# A nanobody against a DUF5678 domain-containing protein

An aspartate stood out on one helix of the target, a DUF5678 domain-containing protein. Set among largely hydrophobic neighbours, it was hydrogen-bonded to the backbone of a nanobody's CDR2 loop.

Target sequence: MKENMQNNLDLATMDSWYADHFEELLEKYAGKAIAVLNNEVVAVADTEQEADQLAREEHPNQVPLVLAIPTEEELVCLL

Starting nanobody sequence: QVQLVESGGGLVQTGDSLRLSCAASGRTSDRSPMGWFRQAPGKERELVAAITWRFGITYYADFAKGRFTISRDNAKNMLYLRMSSLKPEDTAVYYCAAADSSGSNLLLGNPAYWGQGTQVTVSS

Predicted structure:
Amino acid sequence: MKENMQNNLDLATMDSWYADHFEELLEKYAGKAIAVLNNEVVAVADTEQEADQLAREEHPNQVPLVLAIPTEEELVCLL
Amino acid sequence: QVQLVESGGGLVQTGDSLRLSCAASGRTSDRSPMGWFRQAPGKERELVAAITWRFGITYYADFAKGRFTISRDNAKNMLYLRMSSLKPEDTAVYYCAAADSSGSNLLLGNPAYWGQGTQVTVSS
């Protein structure tokens, strides 16, 4: 029986995914919010709400995971 | 063992805002996702929102989009749900929930730990 891998995704694996791609995400999306489906960025916006909305409009039967990508300034201040 | 205690529920009016809090004690959930579920009368318990521990990656059910905000304070072991623009349909018992590393999955409705719940009632 084939199952949809997205429907079985564990939230804990998303932290690992983000850690593995962190440098790439910073380079591409610093200061933006992203929405993720199937380990792919499917929407980018200025806010999490906007990214969520864009992803759901494009993929209405799926529920995206959403996060804000820090700026380099935010990372330095947190360190 | 993890203990979850919700607070902040109550009777509010349509259009009001409310913030739920969940105090987590114990140490097994300090790196695991947490979330909020709700159960309205005559309905099954459903996931409202969830958030990961390390990077704060969030999930929101369709009905929560744009109205509810999940957050957590890892230093205080607190989980929050800010609910705005409340509707009578949001009336439910709200449960704090936590996953663990043993295969639980909040997105599948399978947390490892549950709180006792806090009632939210939204009147017309």

All structures here were computed, so every effect on binding is a prediction and not a measurement. Numbering is sequential along each chain and follows no antibody scheme.

The aspartate was target Asp15, held by binder residues Thr52 to Phe55. From there CDR2 continued along a target strand, Leu65 to Leu67, while CDR1 and CDR3 met the region around target Leu11. Each variant was made by swapping binder residues in the running best, initially the starting nanobody.

## The CDR2 turn and the flanking contacts

Binder Phe55 lay against target Asp15, Tyr18 and Ala19, with its backbone bonded to Asp15. The swap p.Phe55Tyr left predicted binding about the same and was not kept. Tyrosine made the same contacts, suggesting that the ring did the work and the hydroxyl added little.

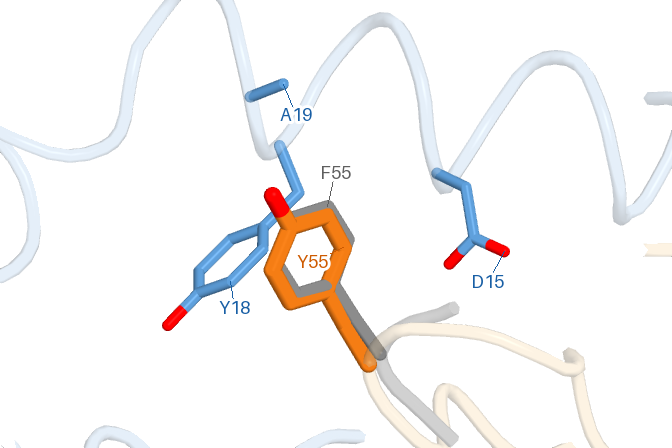
The p.Phe55Tyr swap, with the old side chain in gray, the new one in orange, and target Asp15, Tyr18 and Ala19 in blue. Throughout, dashed lines are the polar contacts of just the one model drawn; the text follows the consensus of the predictions, so the two can differ.

The pair p.Gly56Leu and p.Leu108Ile altered peripheral residues: Gly56 grazed target Val66, and Leu108 grazed target Asn7 and Asn8. The modelled interface was essentially unchanged in quality, and the running best stood. Leu56 only brushed target Asp15, and Ile108 target Asn8, so probably neither buried much surface.

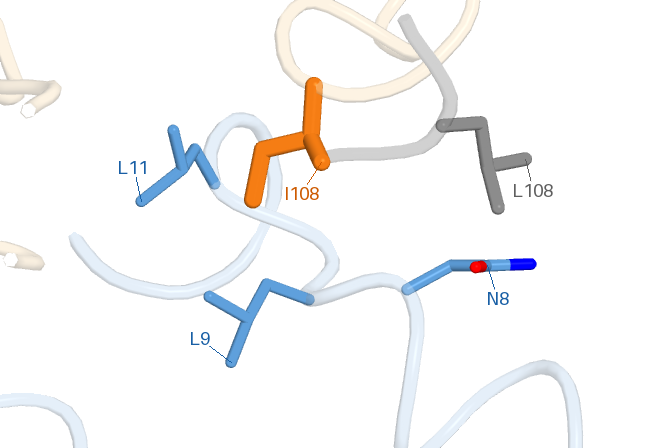
The p.Leu108Ile swap near target Asn8, Leu9 and Leu11, with the old binder laid onto the new pose.

Binder Tyr59 rested on target Val63, and binder Asn105 hydrogen-bonded to the backbone of target Leu9. With p.Tyr59Lys and p.Asn105Tyr, the nanobody was predicted to bind more weakly. It could not be placed reliably on the target. Losing either the aromatic packing or the small hydrogen-bonding amide might have been responsible.

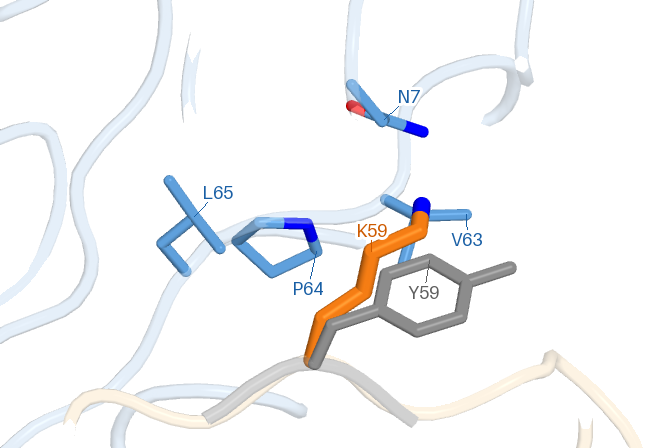
The p.Tyr59Lys swap with target Asn7, Val63, Pro64 and Leu65.

Another variant combined p.Pro33Leu, where the CDR1 proline touched target Leu11 and Ala12, with p.Asn105Ser, at the bond to target Leu9. The modelled interface deteriorated, and the pose was uncertain. Leucine may have been too bulky for the proline's place, or serine too short to reach its partner.

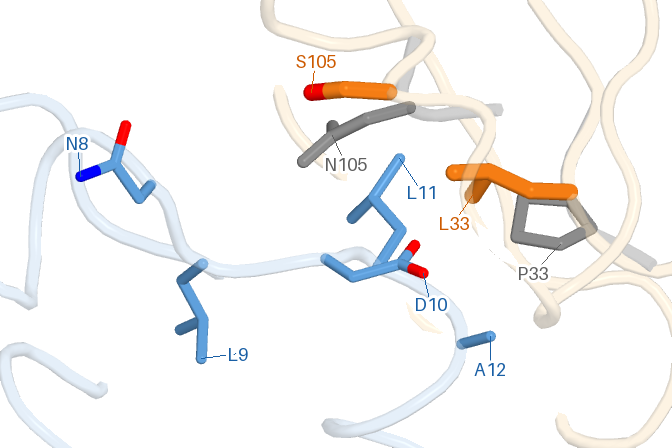
The swaps p.Pro33Leu and p.Asn105Ser beside target Asn8 to Ala12, with the variant laid onto the earlier pose.

## CDR2 along the target strand

The swaps p.Trp53His and p.Thr58Arg came together. Trp53 bonded to target Asp15 through its backbone, while Thr58 paired backbone to backbone with target Val66 and also offered that backbone its hydroxyl. The modelled interface improved greatly, and this variant became the running best.

His53 and Arg58 preserved the backbone bonds, and Arg58 traded the hydroxyl bond for a salt bridge to target Glu48. Binder Tyr60 settled against target Val66, and a close approach of like charges, binder Lys65 and target Arg56, disappeared. A long cation reaching an acidic partner was a plausible source of the gain, although this variant could not separate the two swaps.

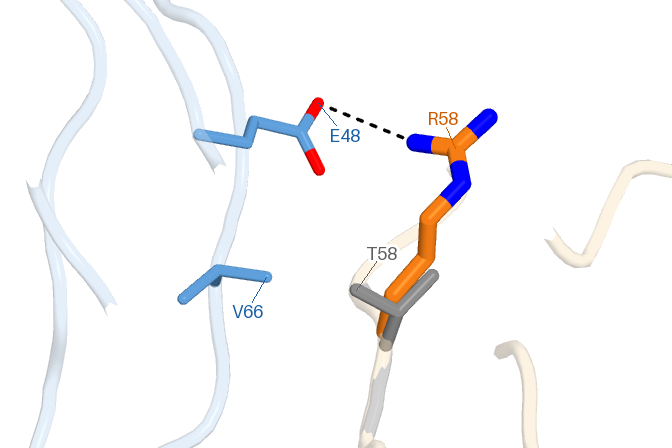
The p.Thr58Arg swap with target Glu48 and Val66.

Binder Ile51 had no steady target contact, whereas Ile57 nestled among target Met14, Tyr18, Leu65 and Leu67. Together, p.Ile51Tyr and p.Ile57Leu were predicted to weaken binding sharply. No dependable pose emerged. Leucine's different branching may have fitted poorly between helix and strand, or the large tyrosine may have distorted the base of CDR2.

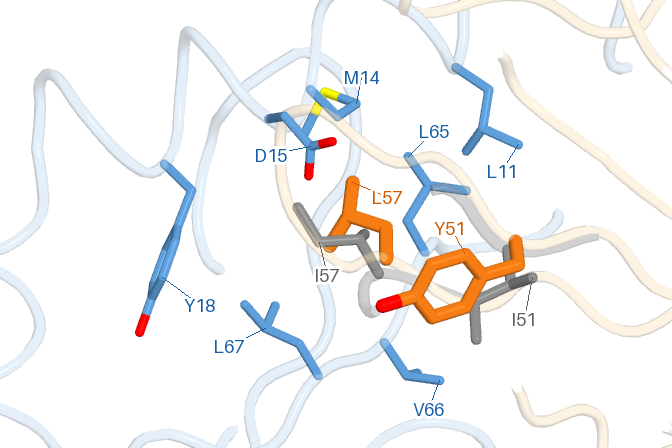
The swaps p.Ile57Leu and p.Ile51Tyr, laid onto the earlier pose, with target residues including Met14, Tyr18, Leu65 and Leu67.

## The loops facing the helix

In the variant carrying p.Arg54Leu and p.Leu107Ile, the outgoing arginine had leaned on target Asp15 and bonded to it through the backbone, and the outgoing leucine had touched target Leu9 and Leu11. This nanobody was predicted to bind more tightly, and both swaps were carried forward. Leu54 kept the contacts with Asp15, and Ile107 lay on Leu11, so no new contact explained the gain. Arg54 had shown no salt bridge to Asp15, which may be why its charge was dispensable.

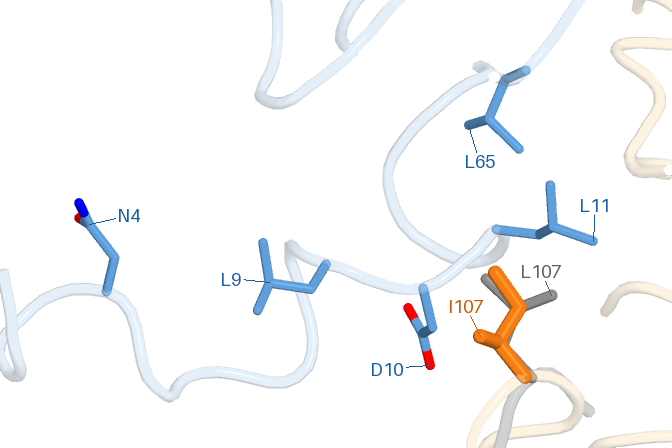
The p.Leu107Ile swap with target Asn4, Leu9, Asp10, Leu11 and Leu65.

The single swap p.Gly56Asn replaced a glycine that only skimmed target Asp15 and Val66. The modelled interface improved, and Asn56 joined the running best. Its contacts with target Val66 and Leu67 were too faint to account for this. Asparagine readily adopts the backbone angles that glycine takes in turns, so it may have supported the loop's shape with less flexibility.

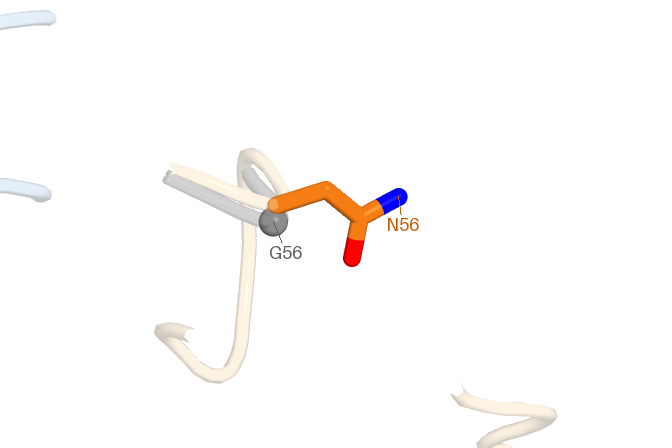
The p.Gly56Asn swap, with no target residue close enough to be drawn.

## Acidic residues and the hydrophobic patch

Binder Leu54 sat against target Asp15, and Arg58 bridged to target Glu48. Restoring the original residues, through p.Leu54Arg and p.Arg58Thr, was predicted to weaken binding greatly. Arg54 made the same contacts as leucine, and Thr58 regained its hydroxyl bond, but the salt bridge was gone, as was the contact of binder Tyr60 with target Val66. These losses pointed to position 58 without excluding a cost at 54.

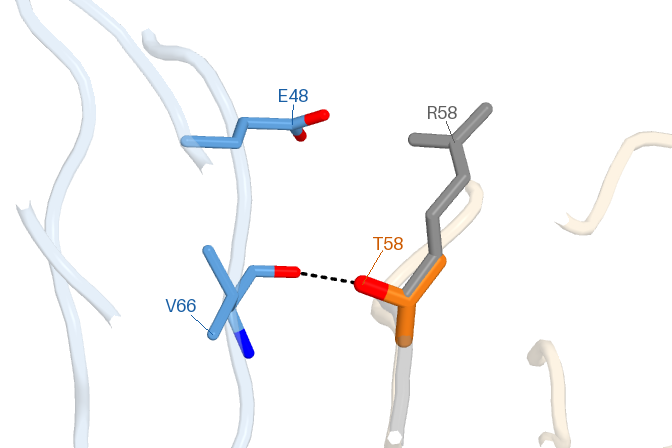
The p.Arg58Thr swap beside target Glu48 and Val66.

On its own, p.Phe55Leu exchanged the ring lying on target Asp15 and Tyr18 for a branched aliphatic group. The variant was predicted to bind far more weakly, and its position on the target was unresolved. Since tyrosine had been tolerated here, the helix surface appeared to need a broad, flat ring, with hydrophobicity alone being insufficient.

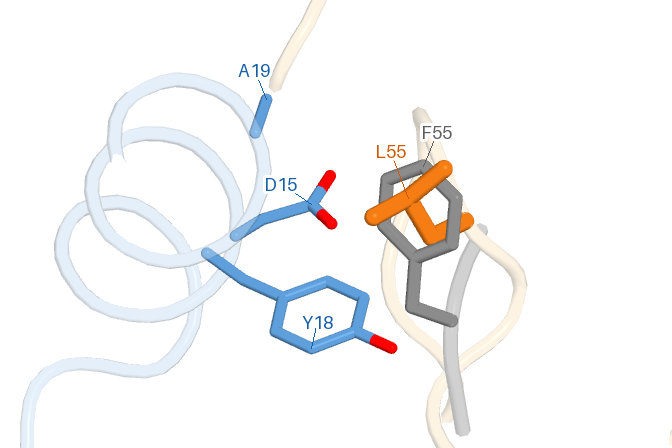
The p.Phe55Leu swap with target Asp15, Tyr18 and Ala19.

The swaps p.Pro33Asp and p.Arg58Gly replaced the proline on target Leu11 and Ala12 and the arginine paired with target Glu48. The modelled interface deteriorated severely, leaving no trustworthy contacts to inspect. Glycine could form no salt bridge and might have loosened the strand pairing, while aspartate would have brought charge to a nonpolar surface.

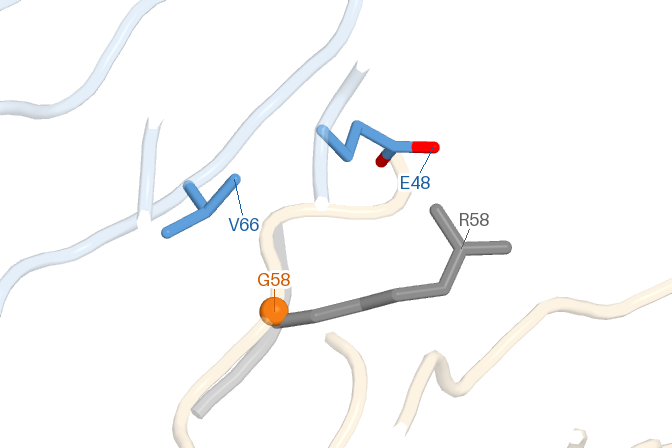
The p.Arg58Gly swap with target Glu48 and Val66.

Binder Leu54 touched target Asp15, and Ile57 now contacted target Met14, Leu65 and Leu67. A nanobody with p.Leu54His and p.Ile57Val was predicted to bind much more weakly. Its placement was doubtful. Valine, a carbon smaller, may have underfilled the hydrophobic patch, though histidine could also have disturbed the turn.

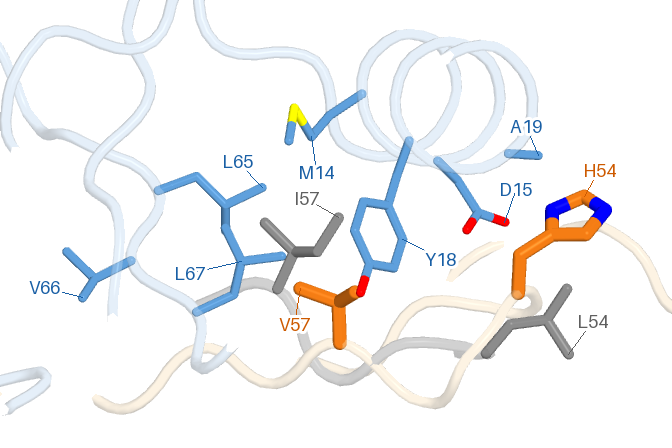
The swaps p.Ile57Val and p.Leu54His with target residues including Met14, Asp15, Leu65 and Leu67.

Next, p.Ile51Val shortened a residue in glancing contact with target Leu11, while p.Ile57Asn changed the one on target Met14, Leu65 and Leu67. The pair was predicted to weaken binding greatly and gave no convincing pose. Burying a polar amide among nonpolar side chains is usually costly, which made Asn57 the likelier, though unproven, cause.

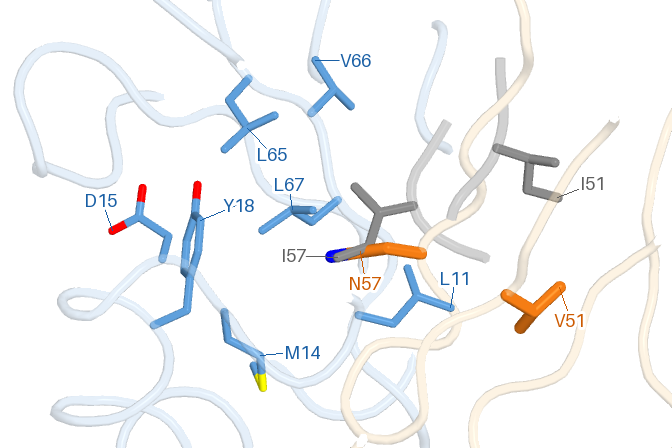
The swaps p.Ile57Asn and p.Ile51Val with target residues including Leu11, Met14, Leu65 and Leu67.

Binder His53 held target Asp15 by a backbone bond, and Arg58 engaged both target Glu48 and Val66. With p.His53Trp and p.Arg58Ala, the modelled interface deteriorated sharply. The backbone bonds survived at both positions, and binder Phe55 even regained contact with target Ala19. The missing salt bridge was the most evident explanation, although tryptophan may have contributed.

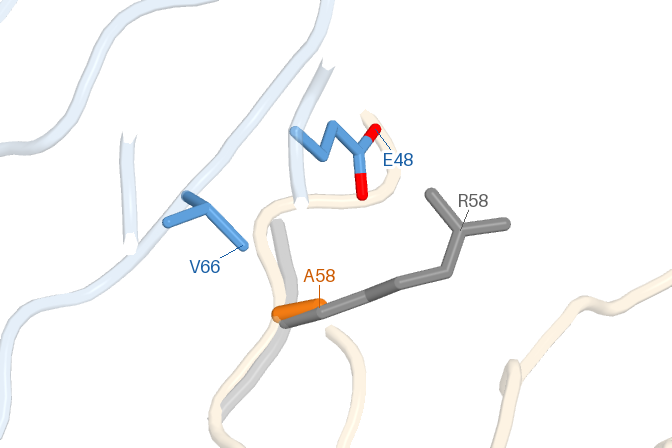
The p.Arg58Ala swap with target Glu48 and Val66.

The swap p.Phe55Tyr, at the ring on target Asp15 and Tyr18, was then paired with p.Ile57Gly, at the side chain on target Met14, Leu65 and Leu67. This variant was predicted to bind far more weakly. Tyr55 retained the ring's contacts, but Gly57 merely grazed target Val66 and Leu67.

The surrounding packing also shifted. Binder Ala50 and Leu106 met target Leu11, binder Thr52 moved its packing from target Asp15 to Met14, and binder Pro33 and Tyr59 lost target Ala12 and Leu65, respectively. Because tyrosine alone had been neutral in the starting nanobody, removal of the isoleucine side chain probably caused the decline.

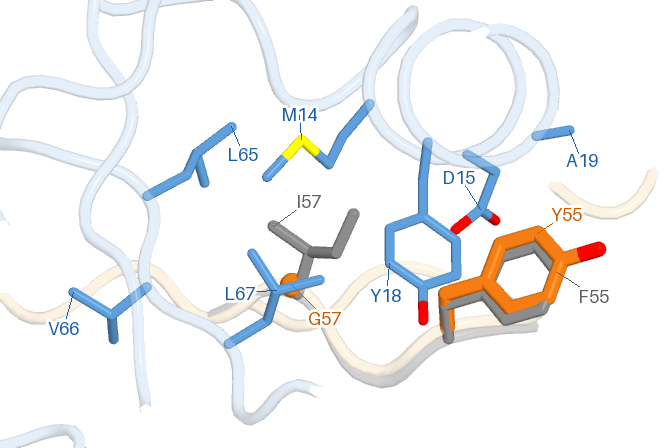
The swaps p.Phe55Tyr and p.Ile57Gly with target residues including Met14, Asp15, Tyr18, Leu65 and Leu67.

## From target Leu11 across to the strand

In the running best, Pro33 rested on target Leu11 and Ala12, and Ile107 on target Leu9. Introducing p.Pro33Ala and p.Ile107Leu was predicted to weaken binding substantially. Ala33 kept only Leu11, Leu107 touched Leu11 in place of Leu9, and binder Phe55 picked up target Ala19. These small shifts hardly explained so large an effect, and the loss of proline's rigidity or isoleucine's shape may have mattered.

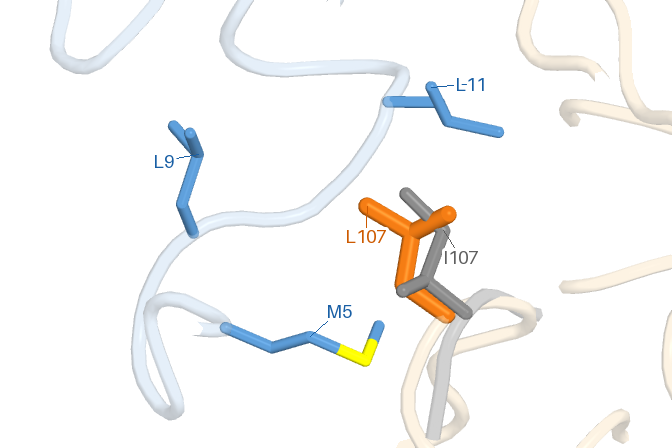
The p.Ile107Leu swap with target Met5, Leu9 and Leu11.

Threonine entered at two sites with p.Pro33Thr and p.Arg58Thr, replacing the proline on target Leu11 and Ala12 and the partner of target Glu48. The modelled interface deteriorated greatly, and no reliable arrangement was found. Threonine could not supply the salt bridge, and any separate cost at position 33 remained unknown.

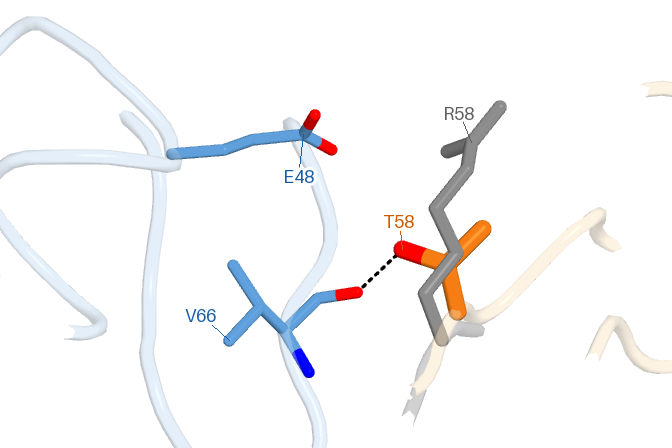
The p.Arg58Thr swap near target Glu48 and Val66.

The swap p.Arg58Val changed only the arginine that bridged to target Glu48 and paired with the backbone of target Val66. The nanobody was predicted to bind much more weakly. Valine maintained the backbone bond and added side-chain contact with Val66, but offered nothing to Glu48. This isolated the importance of Arg58 and suggested that local hydrophobic packing could not replace its charge and reach.

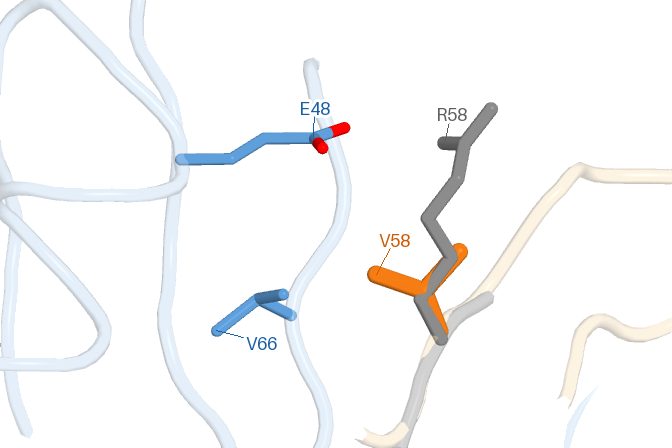
The p.Arg58Val swap with target Glu48 and Val66.

Larger side chains arrived with p.Ile57Phe and p.Asn105Arg, where isoleucine had met target Met14, Leu65 and Leu67 and asparagine had bonded to the backbone of target Leu9. The swaps were predicted to weaken binding severely, and the model settled on no credible pose. Phenylalanine may have crowded the patch, or arginine may have been too long for the asparagine's place.

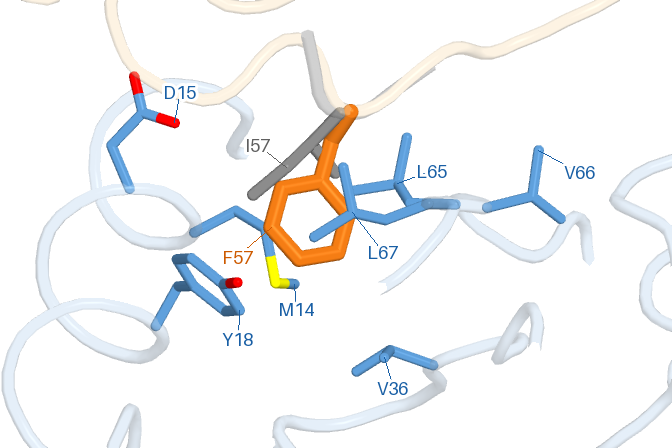
The p.Ile57Phe swap with target residues including Met14, Tyr18, Val36, Leu65 and Leu67.

## The whole interface

The best design overall carried p.Trp53His, p.Arg54Leu, p.Gly56Asn, p.Thr58Arg and p.Leu107Ile, and was predicted to bind far more tightly than the starting nanobody.

Final nanobody sequence: QVQLVESGGGLVQTGDSLRLSCAASGRTSDRSPMGWFRQAPGKERELVAAITHLFNIRYYADFAKGRFTISRDNAKNMLYLRMSSLKPEDTAVYYCAAADSSGSNLILGNPAYWGQGTQVTVSS

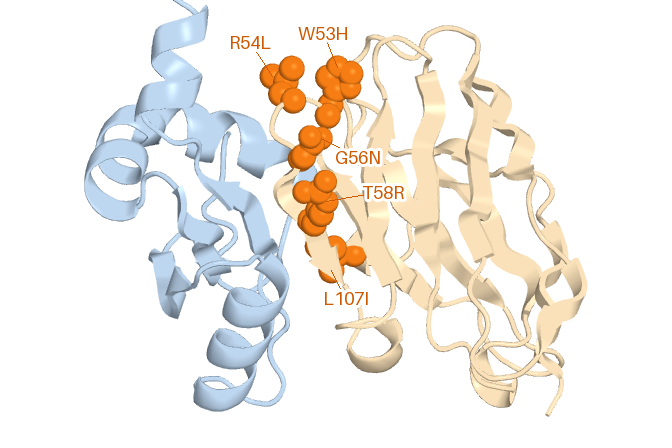
The final complex, with the target in pale blue, the binder in pale orange, and the side chains that differ from the start as orange spheres.

The predictions favored a binder whose CDR2 backbone cradled target Asp15 and paired with target Val66. On that frame they favored arginine at 58 to reach target Glu48, and an aromatic ring at 55 against target Tyr18, both supported by single swaps. They also favored isoleucine at 57 against target Met14, Leu65 and Leu67, although every replacement there came with a second swap. Asparagine at 56 helped by itself, whereas His53, Leu54 and Ile107 were favored only in combinations.

Around this core, the best model kept binder Pro33 on target Leu11 and Ala12, binder Asn105 bonded to target Leu9, and binder Tyr59 on target Val63 and Leu65, none of them varied alone. An untested salt bridge also joined binder Asp62 to target Arg56. The predictions argued against a short, uncharged residue at binder position 58 and against losing the ring at 55. With less certainty, they argued against changing the size, branching or polarity at 57, and against replacing binder Pro33, Tyr59 or Asn105.